Student: The target is the universally conserved protein from the TACK group.

Target sequence: MEKRLRLPPRIKVLEALSAIADGRVRREGDHYVIVSSDGSRSYTVYLDEAKGLVYSNDNGTVYRGYVGYPIMAVLMMLGLLSFSKELSEGLRGIPWRELNEKYKNYSMVMDIIRRRIGEDKWPLYEKFIDEVLGELRKLNLRLMDKK

Starting binder: MSAKEELARVIGEFMRKHGFEPERIAEAQRFIVEHLGESPLGFLLMENVLKTLRRNYVFTEEDRRTYRRMRRLFREVEREYLRRARRAQ

Structure prediction before any mutation:
Amino acid sequence: MEKRLRLPPRIKVLEALSAIADGRVRREGDHYVIVSSDGSRSYTVYLDEAKGLVYSNDNGTVYRGYVGYPIMAVLMMLGLLSFSKELSEGLRGIPWRELNEKYKNYSMVMDIIRRRIGEDKWPLYEKFIDEVLGELRKLNLRLMDKK
Amino acid sequence: MSAKEELARVIGEFMRKHGFEPERIAEAQRFIVEHLGESPLGFLLMENVLKTLRRNYVFTEEDRRTYRRMRRLFREVEREYLRRARRAQ
């Protein structure tokens, strides 16, 4: 039975953009591989876009039941979820794993990213996050059983 | 030629003009021909594709005309789907 995936935390939309900007997403045959920001992990994504079924082995998707950033990054790369090339360039080289481990608080990490991006541009990122979350809500993606 | 076949052609021409790899173009065209018009999900996904193309490319006047044509064809496929759904009630 296919489980409905919840909406991700807002910061994960930015992590997905970052993965694309860093060149950490690639296709391998019938699936995709996404490398973590520090290179220590890799994630595997499968899609059945016609049925709205997705698979990923990242912790958010597996243990928290939301659309993880590897899934979003693949969908963005394929154009199936909104993607902004310009906004993604502002998110190159962010050490997501280090920041999340150090602060253990998404709000604090978001503040760090906000300061890096700057007050003038940050509203564009907030609007983009809202847009992506709205799209995910409509898509109603479900987790496929993959072995 | 059906509206969705014409849409697949026009989208492919646009993508080729903007330097997309042939395999990605073929994948997009296959999706349109095989899945668009078969369920509401396909329309949501195609809407996102069209928004992304408009967002990430600077349009010439020719590009704006092509984009409007893609939108018209997309609406035509959607209208045909809705007509079929109403008849099935």

Tutor: All the structures and binding outcomes we discuss are computed, and none is measured.

Student: I'm considering ordering the variant with L45Q, R55L and N56D. Is it predicted to bind better or worse than the starting design?

Tutor: Worse, and it sits differently. Binder Leu45 nestles against target Glu49, Leu80 and Leu139, whereas polar Gln45 finds no steady partner. Leu55 trades arginine's salt bridge to target Glu131 for contact with Ile20, Met77 and Phe83. Asp56 pairs with target Lys85 but loses asparagine's backbone hydrogen bonds. We keep the starting design.

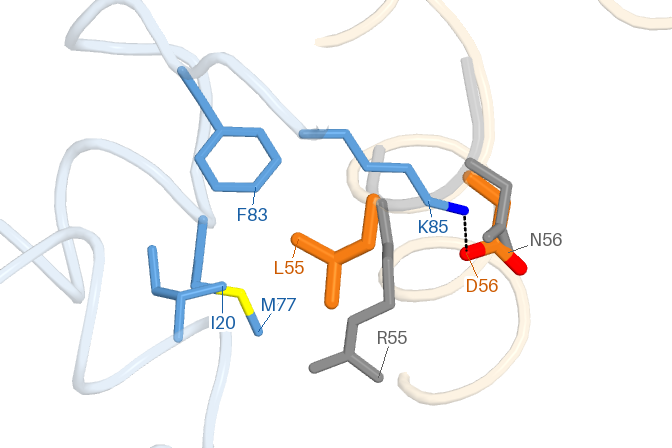
R55L and N56D near target Ile20, Met77, Phe83 and Lys85, with the old binder laid onto the new pose, old side chains gray, new ones orange and target residues blue. Only one of the repeated predictions is pictured each time, with dashes for its possible hydrogen bonds; the description keeps to bonds found in a majority of the models.

Student: Would L41A with K51R compromise the hold on the target?

Tutor: Yes, severely, with no reliable binding position predicted. Binder Leu41 rests against target Lys51, and the binder's own Lys51 forms salt bridges with target Glu131 and Glu135. Alanine offers less surface and arginine reshapes the charged tip, but either could be responsible.

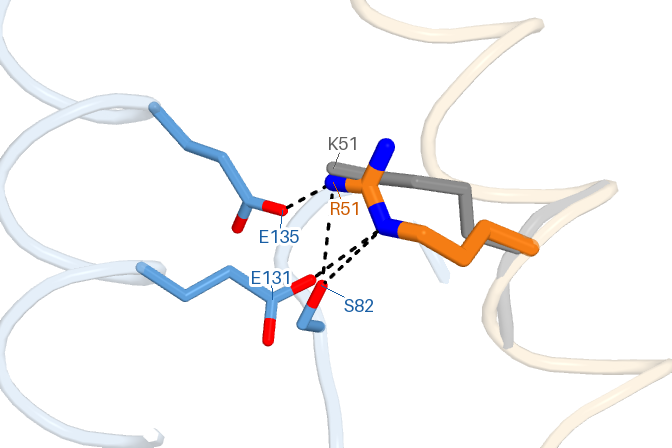
K51R with target Ser82, Glu131 and Glu135.

Student: Do F31L and R55K weaken or strengthen the association?

Tutor: They are predicted to weaken it greatly, leaving the binder's placement uncertain. Binder Phe31 lies against target Glu49, while Arg55 touches target Ser84 and Phe128 and pairs with Glu131. Both substitutions look conservative, yet leucine lacks the flat ring, and lysine lacks arginine's broad hydrogen-bonding group.

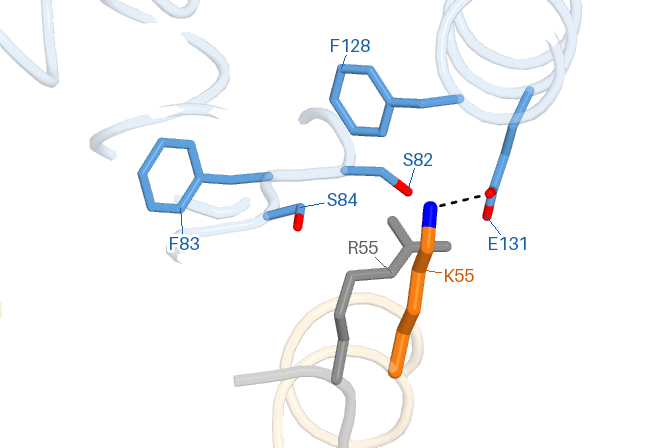
R55K with target Ser82, Phe83, Ser84, Phe128 and Glu131.

Student: How do L44I, R55Q and N56L affect the thermodynamic favourability of binding?

Tutor: It falls sharply in the prediction, and no dependable complex emerges. Binder Leu44 contacts target Lys138 and Leu139, and isoleucine changes that shape. Gln55 cannot form a salt bridge, and leucine's side chain cannot replace the hydrogen bonds from Asn56 to the backbone of target Phe83 and Lys85.

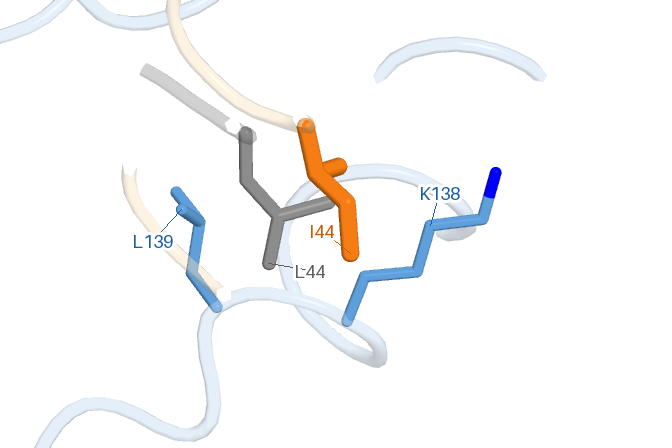
L44I near target Lys138 and Leu139, with the variant laid onto the earlier design's pose.

Student: If I order E27A with G42P, should I expect better or worse binding?

Tutor: Better; predicted binding improves. Ala27 gives up the salt bridge from binder Glu27 to target Arg27. Pro42 grazes target Ala50, where glycine had no steady contact. Binder Phe31 also gains contact with target Ala50, and Leu41 with target Leu139. Perhaps proline steadies its helix and the added packing outweighs the lost charge pair, though neither substitution is isolated. This variant becomes the current lead.

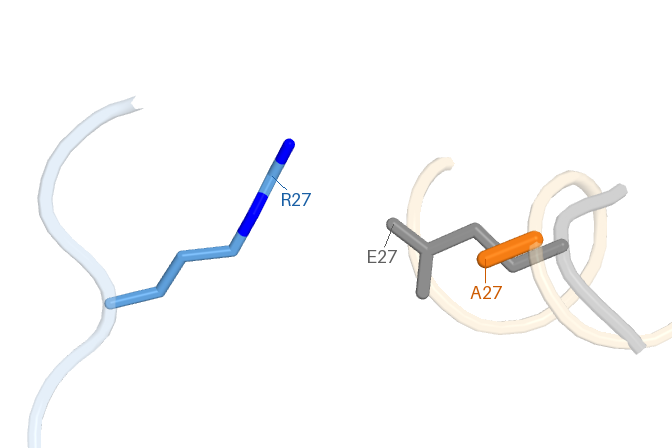
E27A with target Arg27.

Student: Would adding H35V and T52N loosen the hold?

Tutor: Unlikely; the modelled hold tightens greatly. Binder Thr52 only brushes the target loop from Gly79 to Phe83. Asn52 hydrogen-bonds to the backbone of Gly79, Leu81 and Phe83 and rests against Ser82. An amide both donates and accepts hydrogen bonds, which suits exposed backbone.

Val35 touches target Glu49 as well as the Ala50 that histidine reached. Binder Phe31 shifts from target Ala50 to Leu80, and Ser39 bonds to the backbone of target Ala50, although Leu41 and Asn48 lose some packing. Both substitutions join the current lead.

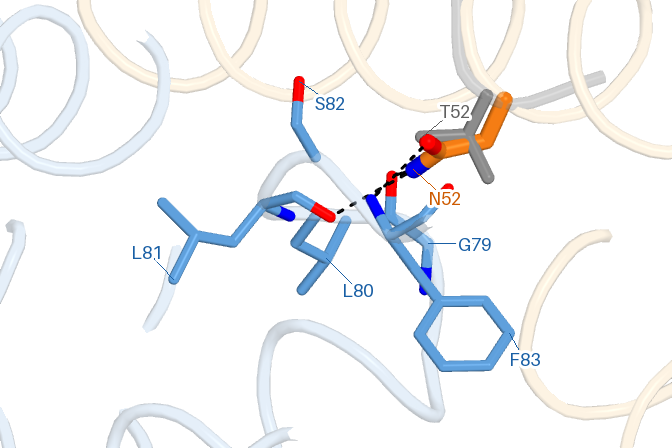
T52N with the target loop from Gly79 to Phe83.

Student: Is the association weaker or stronger with F31L, E38L and L41P?

Tutor: Much weaker, by prediction. Leu31 keeps phenylalanine's contact with target Glu49 but misses Leu80, and Pro41 loses leucine's contact with target Leu139. Leu38 reaches target Ala50, where glutamate had no steady partner, but binder Val35 loses both Glu49 and Ala50. The new contact apparently cannot make up for the rest.

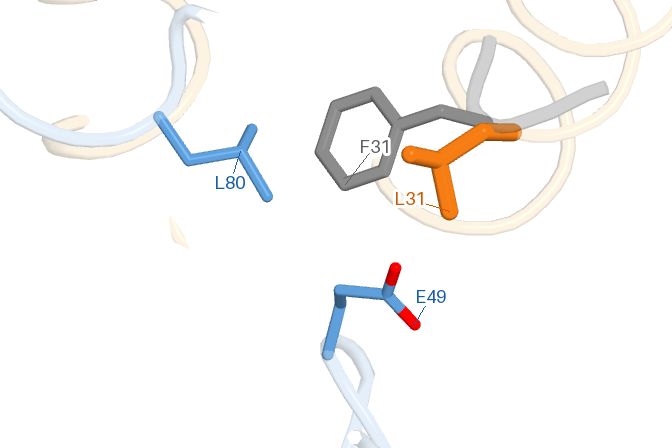
F31L with target Glu49 and Leu80.

Student: What happens to the favourability of binding with R24P and N52G?

Tutor: The computed favourability drops steeply. Binder Arg24 touches target Met77 and hydrogen-bonds to its backbone, and proline does neither. Gly52 has no side chain to bond with the target loop. Both residues also tend to destabilise helices, which may explain why binder Phe31 and Val35 lose contacts too.

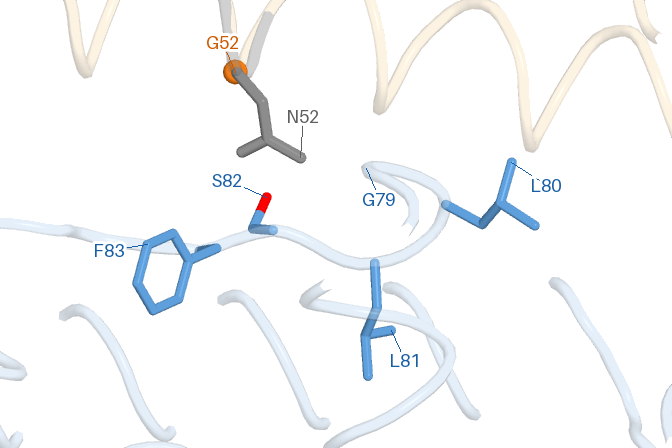
N52G with the target loop from Gly79 to Phe83.

Student: Would an order for V35I with N56D get me a better or worse binder than the current lead?

Tutor: Worse, according to the prediction. Ile35 keeps valine's contacts with target Glu49 and Ala50. Asp56 loses the bonds to the backbone of target Phe83 and Lys85, although binder Arg55 gains hydrogen bonds to Ser82 and Phe83. Aspartate lacks asparagine's side-chain donor, so I suspect position 56.

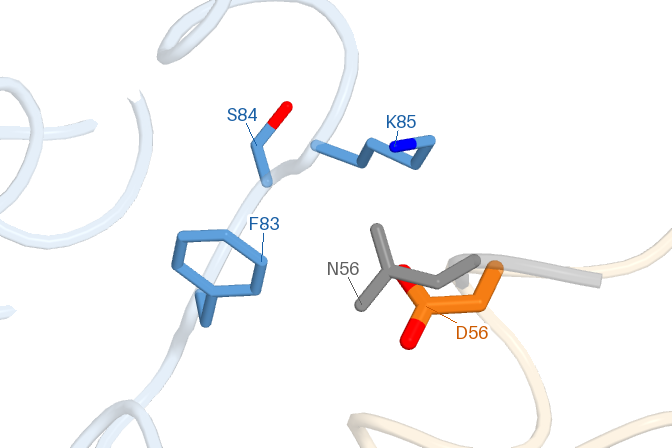
N56D with target Phe83, Ser84 and Lys85.

Student: Are R24F, R30T and L45I likely to compromise the hold?

Tutor: Yes, the predicted loss is large, and the binder has no trustworthy placement. Phenylalanine cannot supply Arg24's hydrogen bond to target Met77. Isoleucine branches closer to the backbone than Leu45 and may fit poorly against target Leu80 and Leu139. Thr30 removes a positive charge near target Arg27, but any benefit is hidden.

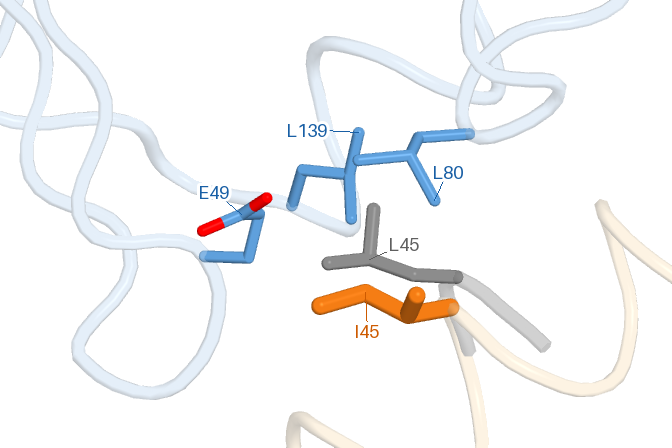
L45I with target Glu49, Leu80 and Leu139.

Student: Does the E23D and L45A variant weaken or strengthen the association?

Tutor: It weakens it markedly in the model, which gives no convincing arrangement. Binder Glu23 touches target Arg27, and aspartate has less reach. Alanine removes most of the side chain that spans target Glu49, Leu80 and Leu139, plausibly leaving a gap.

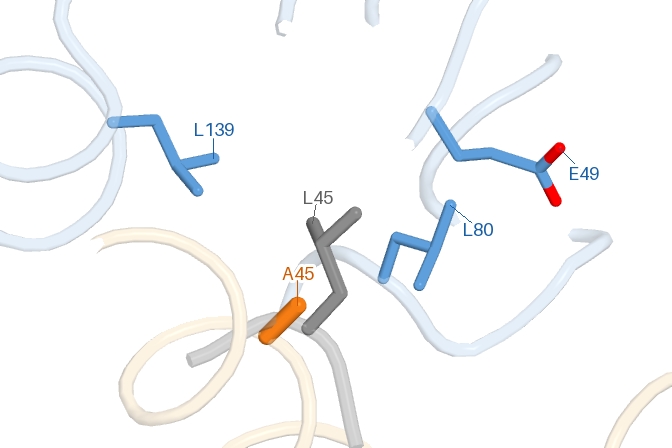
L45A with target Glu49, Leu80 and Leu139.

Student: How does binding favourability respond to V35W, L44D and R55Y?

Tutor: It is predicted to go far down, with the docking left unresolved. Tryptophan may crowd the spot Val35 occupies beside target Glu49 and Ala50. Asp44 puts a charge where leucine met target Leu139, and Tyr55 cannot keep the salt bridge to target Glu131.

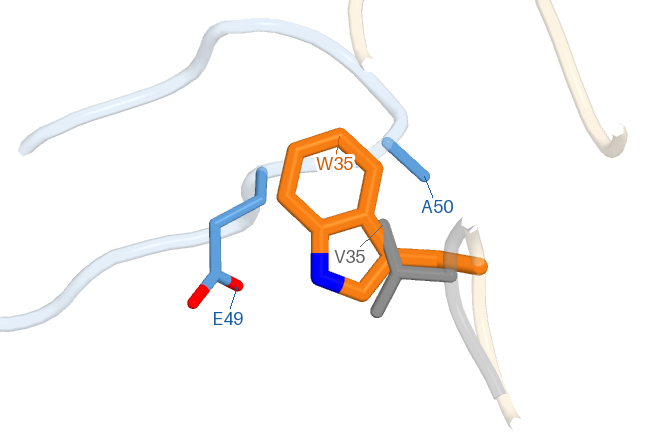
V35W near target Glu49 and Ala50, with the variant laid onto the earlier design's pose.

Student: Before I order R24Q, F31R and L41N, does that variant look better or worse?

Tutor: Far worse in predicted binding. Arg31 keeps phenylalanine's partners and adds a salt bridge to target Glu49, while Asn41 swaps contact with target Leu139 for a bond to the backbone of Lys138. But Gln24 loses target Met77, and binder Val35 and Ser39 both let go of target Ala50. New polar bonds need not repay lost contacts.

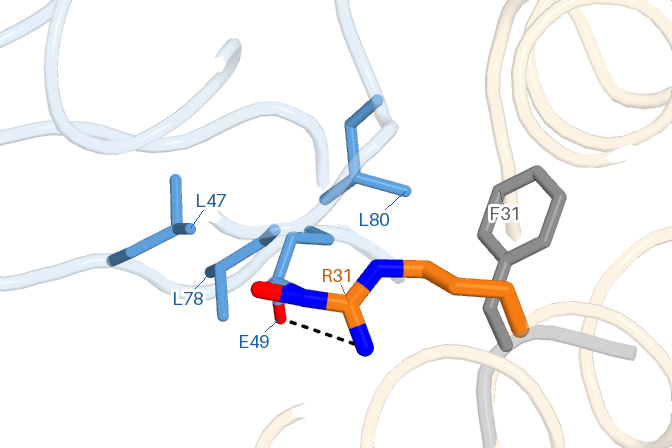
F31R near target Leu47, Glu49, Leu78 and Leu80, with the old binder laid onto the new pose.

Student: Would F31E with V49F put the hold at risk?

Tutor: Yes, the modelled hold loosens. Glu31 replaces a ring lying against target Glu49 and Leu80 with a negative charge beside Glu49, so repulsion is a likely cause. Binder Phe49 keeps valine's backbone hydrogen bond to target Gly79 and adds some packing there, but the pair still falls short of the current lead.

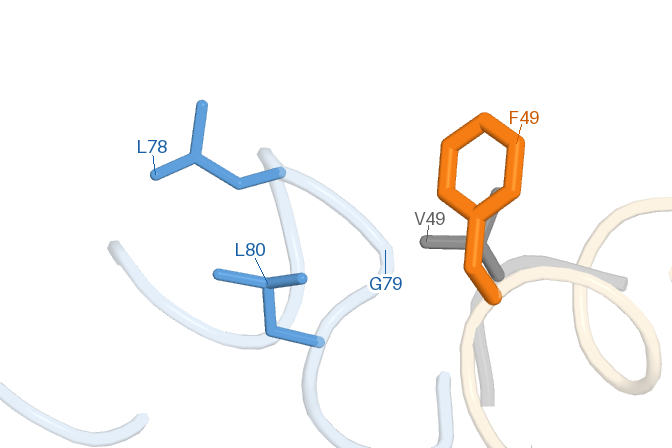
V49F with target Leu78, Gly79 and Leu80.

Student: Do F20V, L45M and F74E make the association weaker or stronger?

Tutor: Stronger, as computed. Met45 touches the same target residues as leucine: Glu49, Leu80 and Leu139. Binder positions 20 and 74 have no steady target contact before or after, and Leu44 and Asn56 lose a little packing, so the contacts don't explain the gain. Flexible methionine may fit better, or the other substitutions may act through the binder's fold. All three enter the current lead.

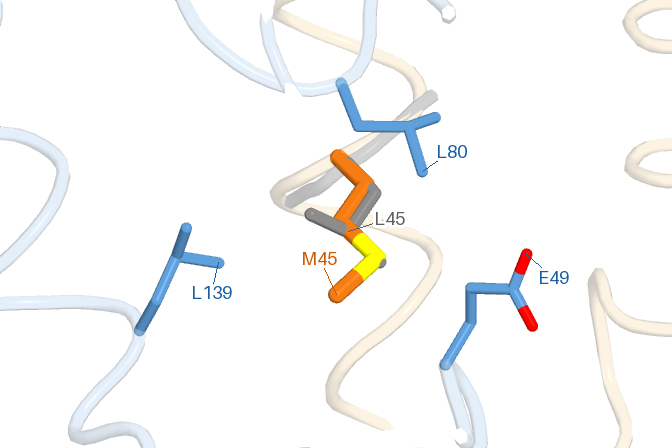
L45M with target Glu49, Leu80 and Leu139.

Student: What do S39Y and N56A do to the thermodynamics of binding?

Tutor: Predicted binding becomes much less favourable, with no credible bound position. Binder Ser39 hydrogen-bonds to the backbone of target Ala50, and Asn56 to that of target Phe83 and Lys85. Tyrosine is probably too long to stand in for serine, and alanine has no polar side chain.

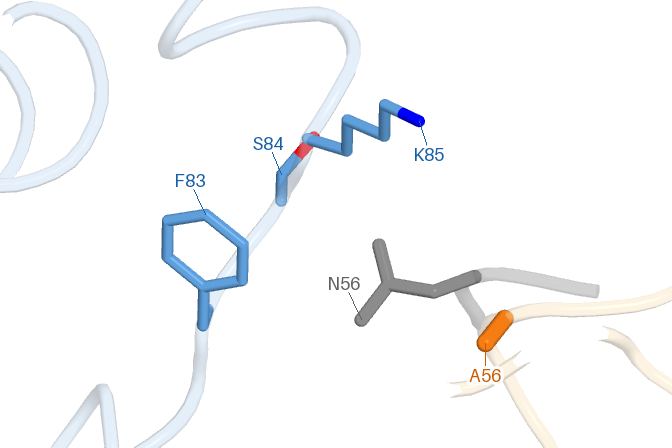
N56A with target Phe83, Ser84 and Lys85.

Student: Suppose I order M45I with N52F. Better or worse?

Tutor: Expected binding is far worse, and the model cannot place the binder with confidence. Isoleucine again brings early branching to the site beside target Leu80 and Leu139. Phenylalanine puts a bulky ring where Asn52's amide bonds to the target loop. Either could disrupt the fit.

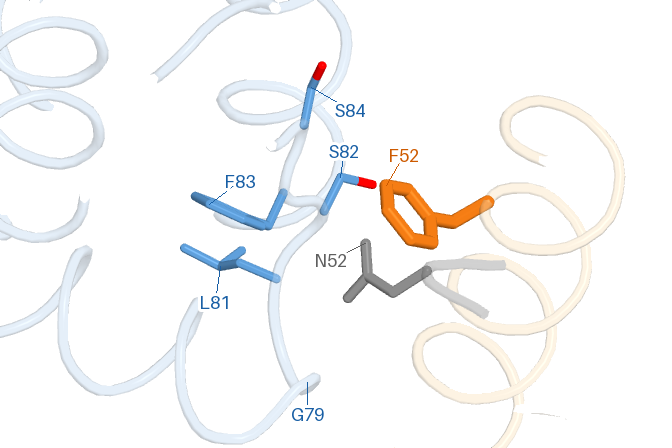
N52F with target Gly79, Leu81, Ser82, Phe83 and Ser84.

Student: Is the hold likely to suffer with V35D and N52T?

Tutor: Yes, heavily, the prediction says. Asp35 loses valine's contacts with target Glu49 and Ala50, perhaps repelled by the glutamate. Thr52 only skims the target loop, as in the starting design, without asparagine's hydrogen bonds. The two positions change together again, so their contributions stay unseparated.

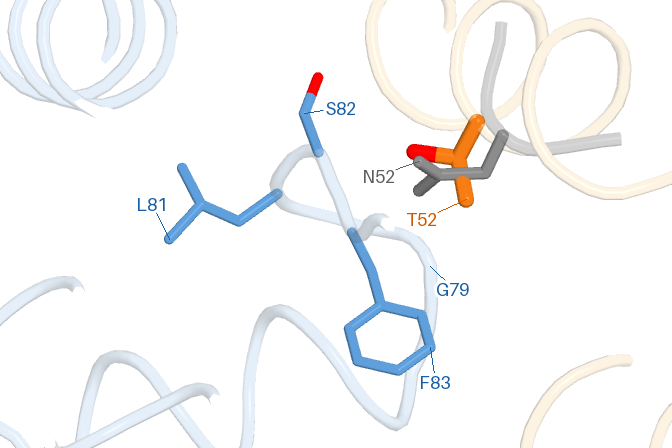
N52T with target Gly79, Leu81, Ser82 and Phe83.

Student: Do M45F and R55Y weaken or strengthen the association?

Tutor: They weaken the predicted association. Phe45 keeps methionine's partners and also reaches target Leu75, while binder Leu44 and Asn48 gain packing. Tyr55, however, loses arginine's contact with target Ser84 and its salt bridge to Glu131. That loss may be the cause, so phenylalanine alone remains an open question.

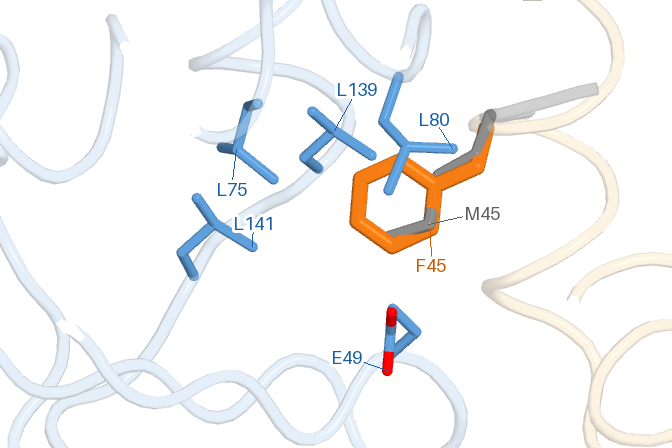
M45F with target Glu49, Leu75, Leu80, Leu139 and Leu141.

Student: Which design comes out best overall?

Tutor: The current lead, carrying F20V, E27A, H35V, G42P, L45M, T52N and F74E. It is predicted to bind far better than the starting design, with a confidently modelled interface.

Final binder: MSAKEELARVIGEFMRKHGVEPERIAAAQRFIVEVLGESPLPFLMMENVLKNLRRNYVFTEEDRRTYRRMRRLEREVEREYLRRARRAQ

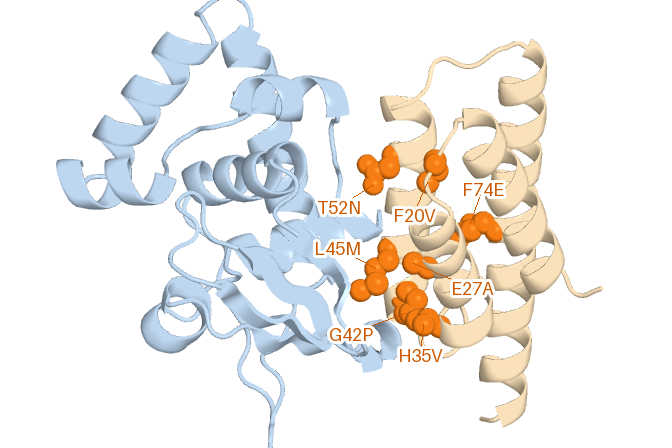
The whole final complex, with the target pale blue, the binder pale orange and side chains that differ from the start as orange spheres.

Student: So what does this target want from a binder?

Tutor: The predictions favor hydrogen bonds to the target's backbone from Met77 to Lys85. Binder Asn48, Asn52 and Asn56 line up along one helix to supply them, helped by the backbone of Val49 and by Arg24 on the neighbouring helix.

They also favor well-fitted nonpolar side chains: methionine or leucine at binder position 45 against target Leu80 and Leu139, Phe31 against Glu49 and Leu80, and compact Val35 and Pro42 beside Ala50, whose backbone bonds to Ser39. Binder Leu41 and Leu44 cover target Leu139 and Lys138. Positive side chains meet the target's glutamates, with binder Lys51 at Glu131 and Glu135, Arg55 at Glu131, and Arg30 at Glu49.

The predictions discourage acidic residues at binder positions 31 and 35, small, polar or beta-branched ones at 45, and replacing Arg24, Asn52, Arg55 or Asn56. Since every variant combines substitutions, these preferences for single positions remain inferences.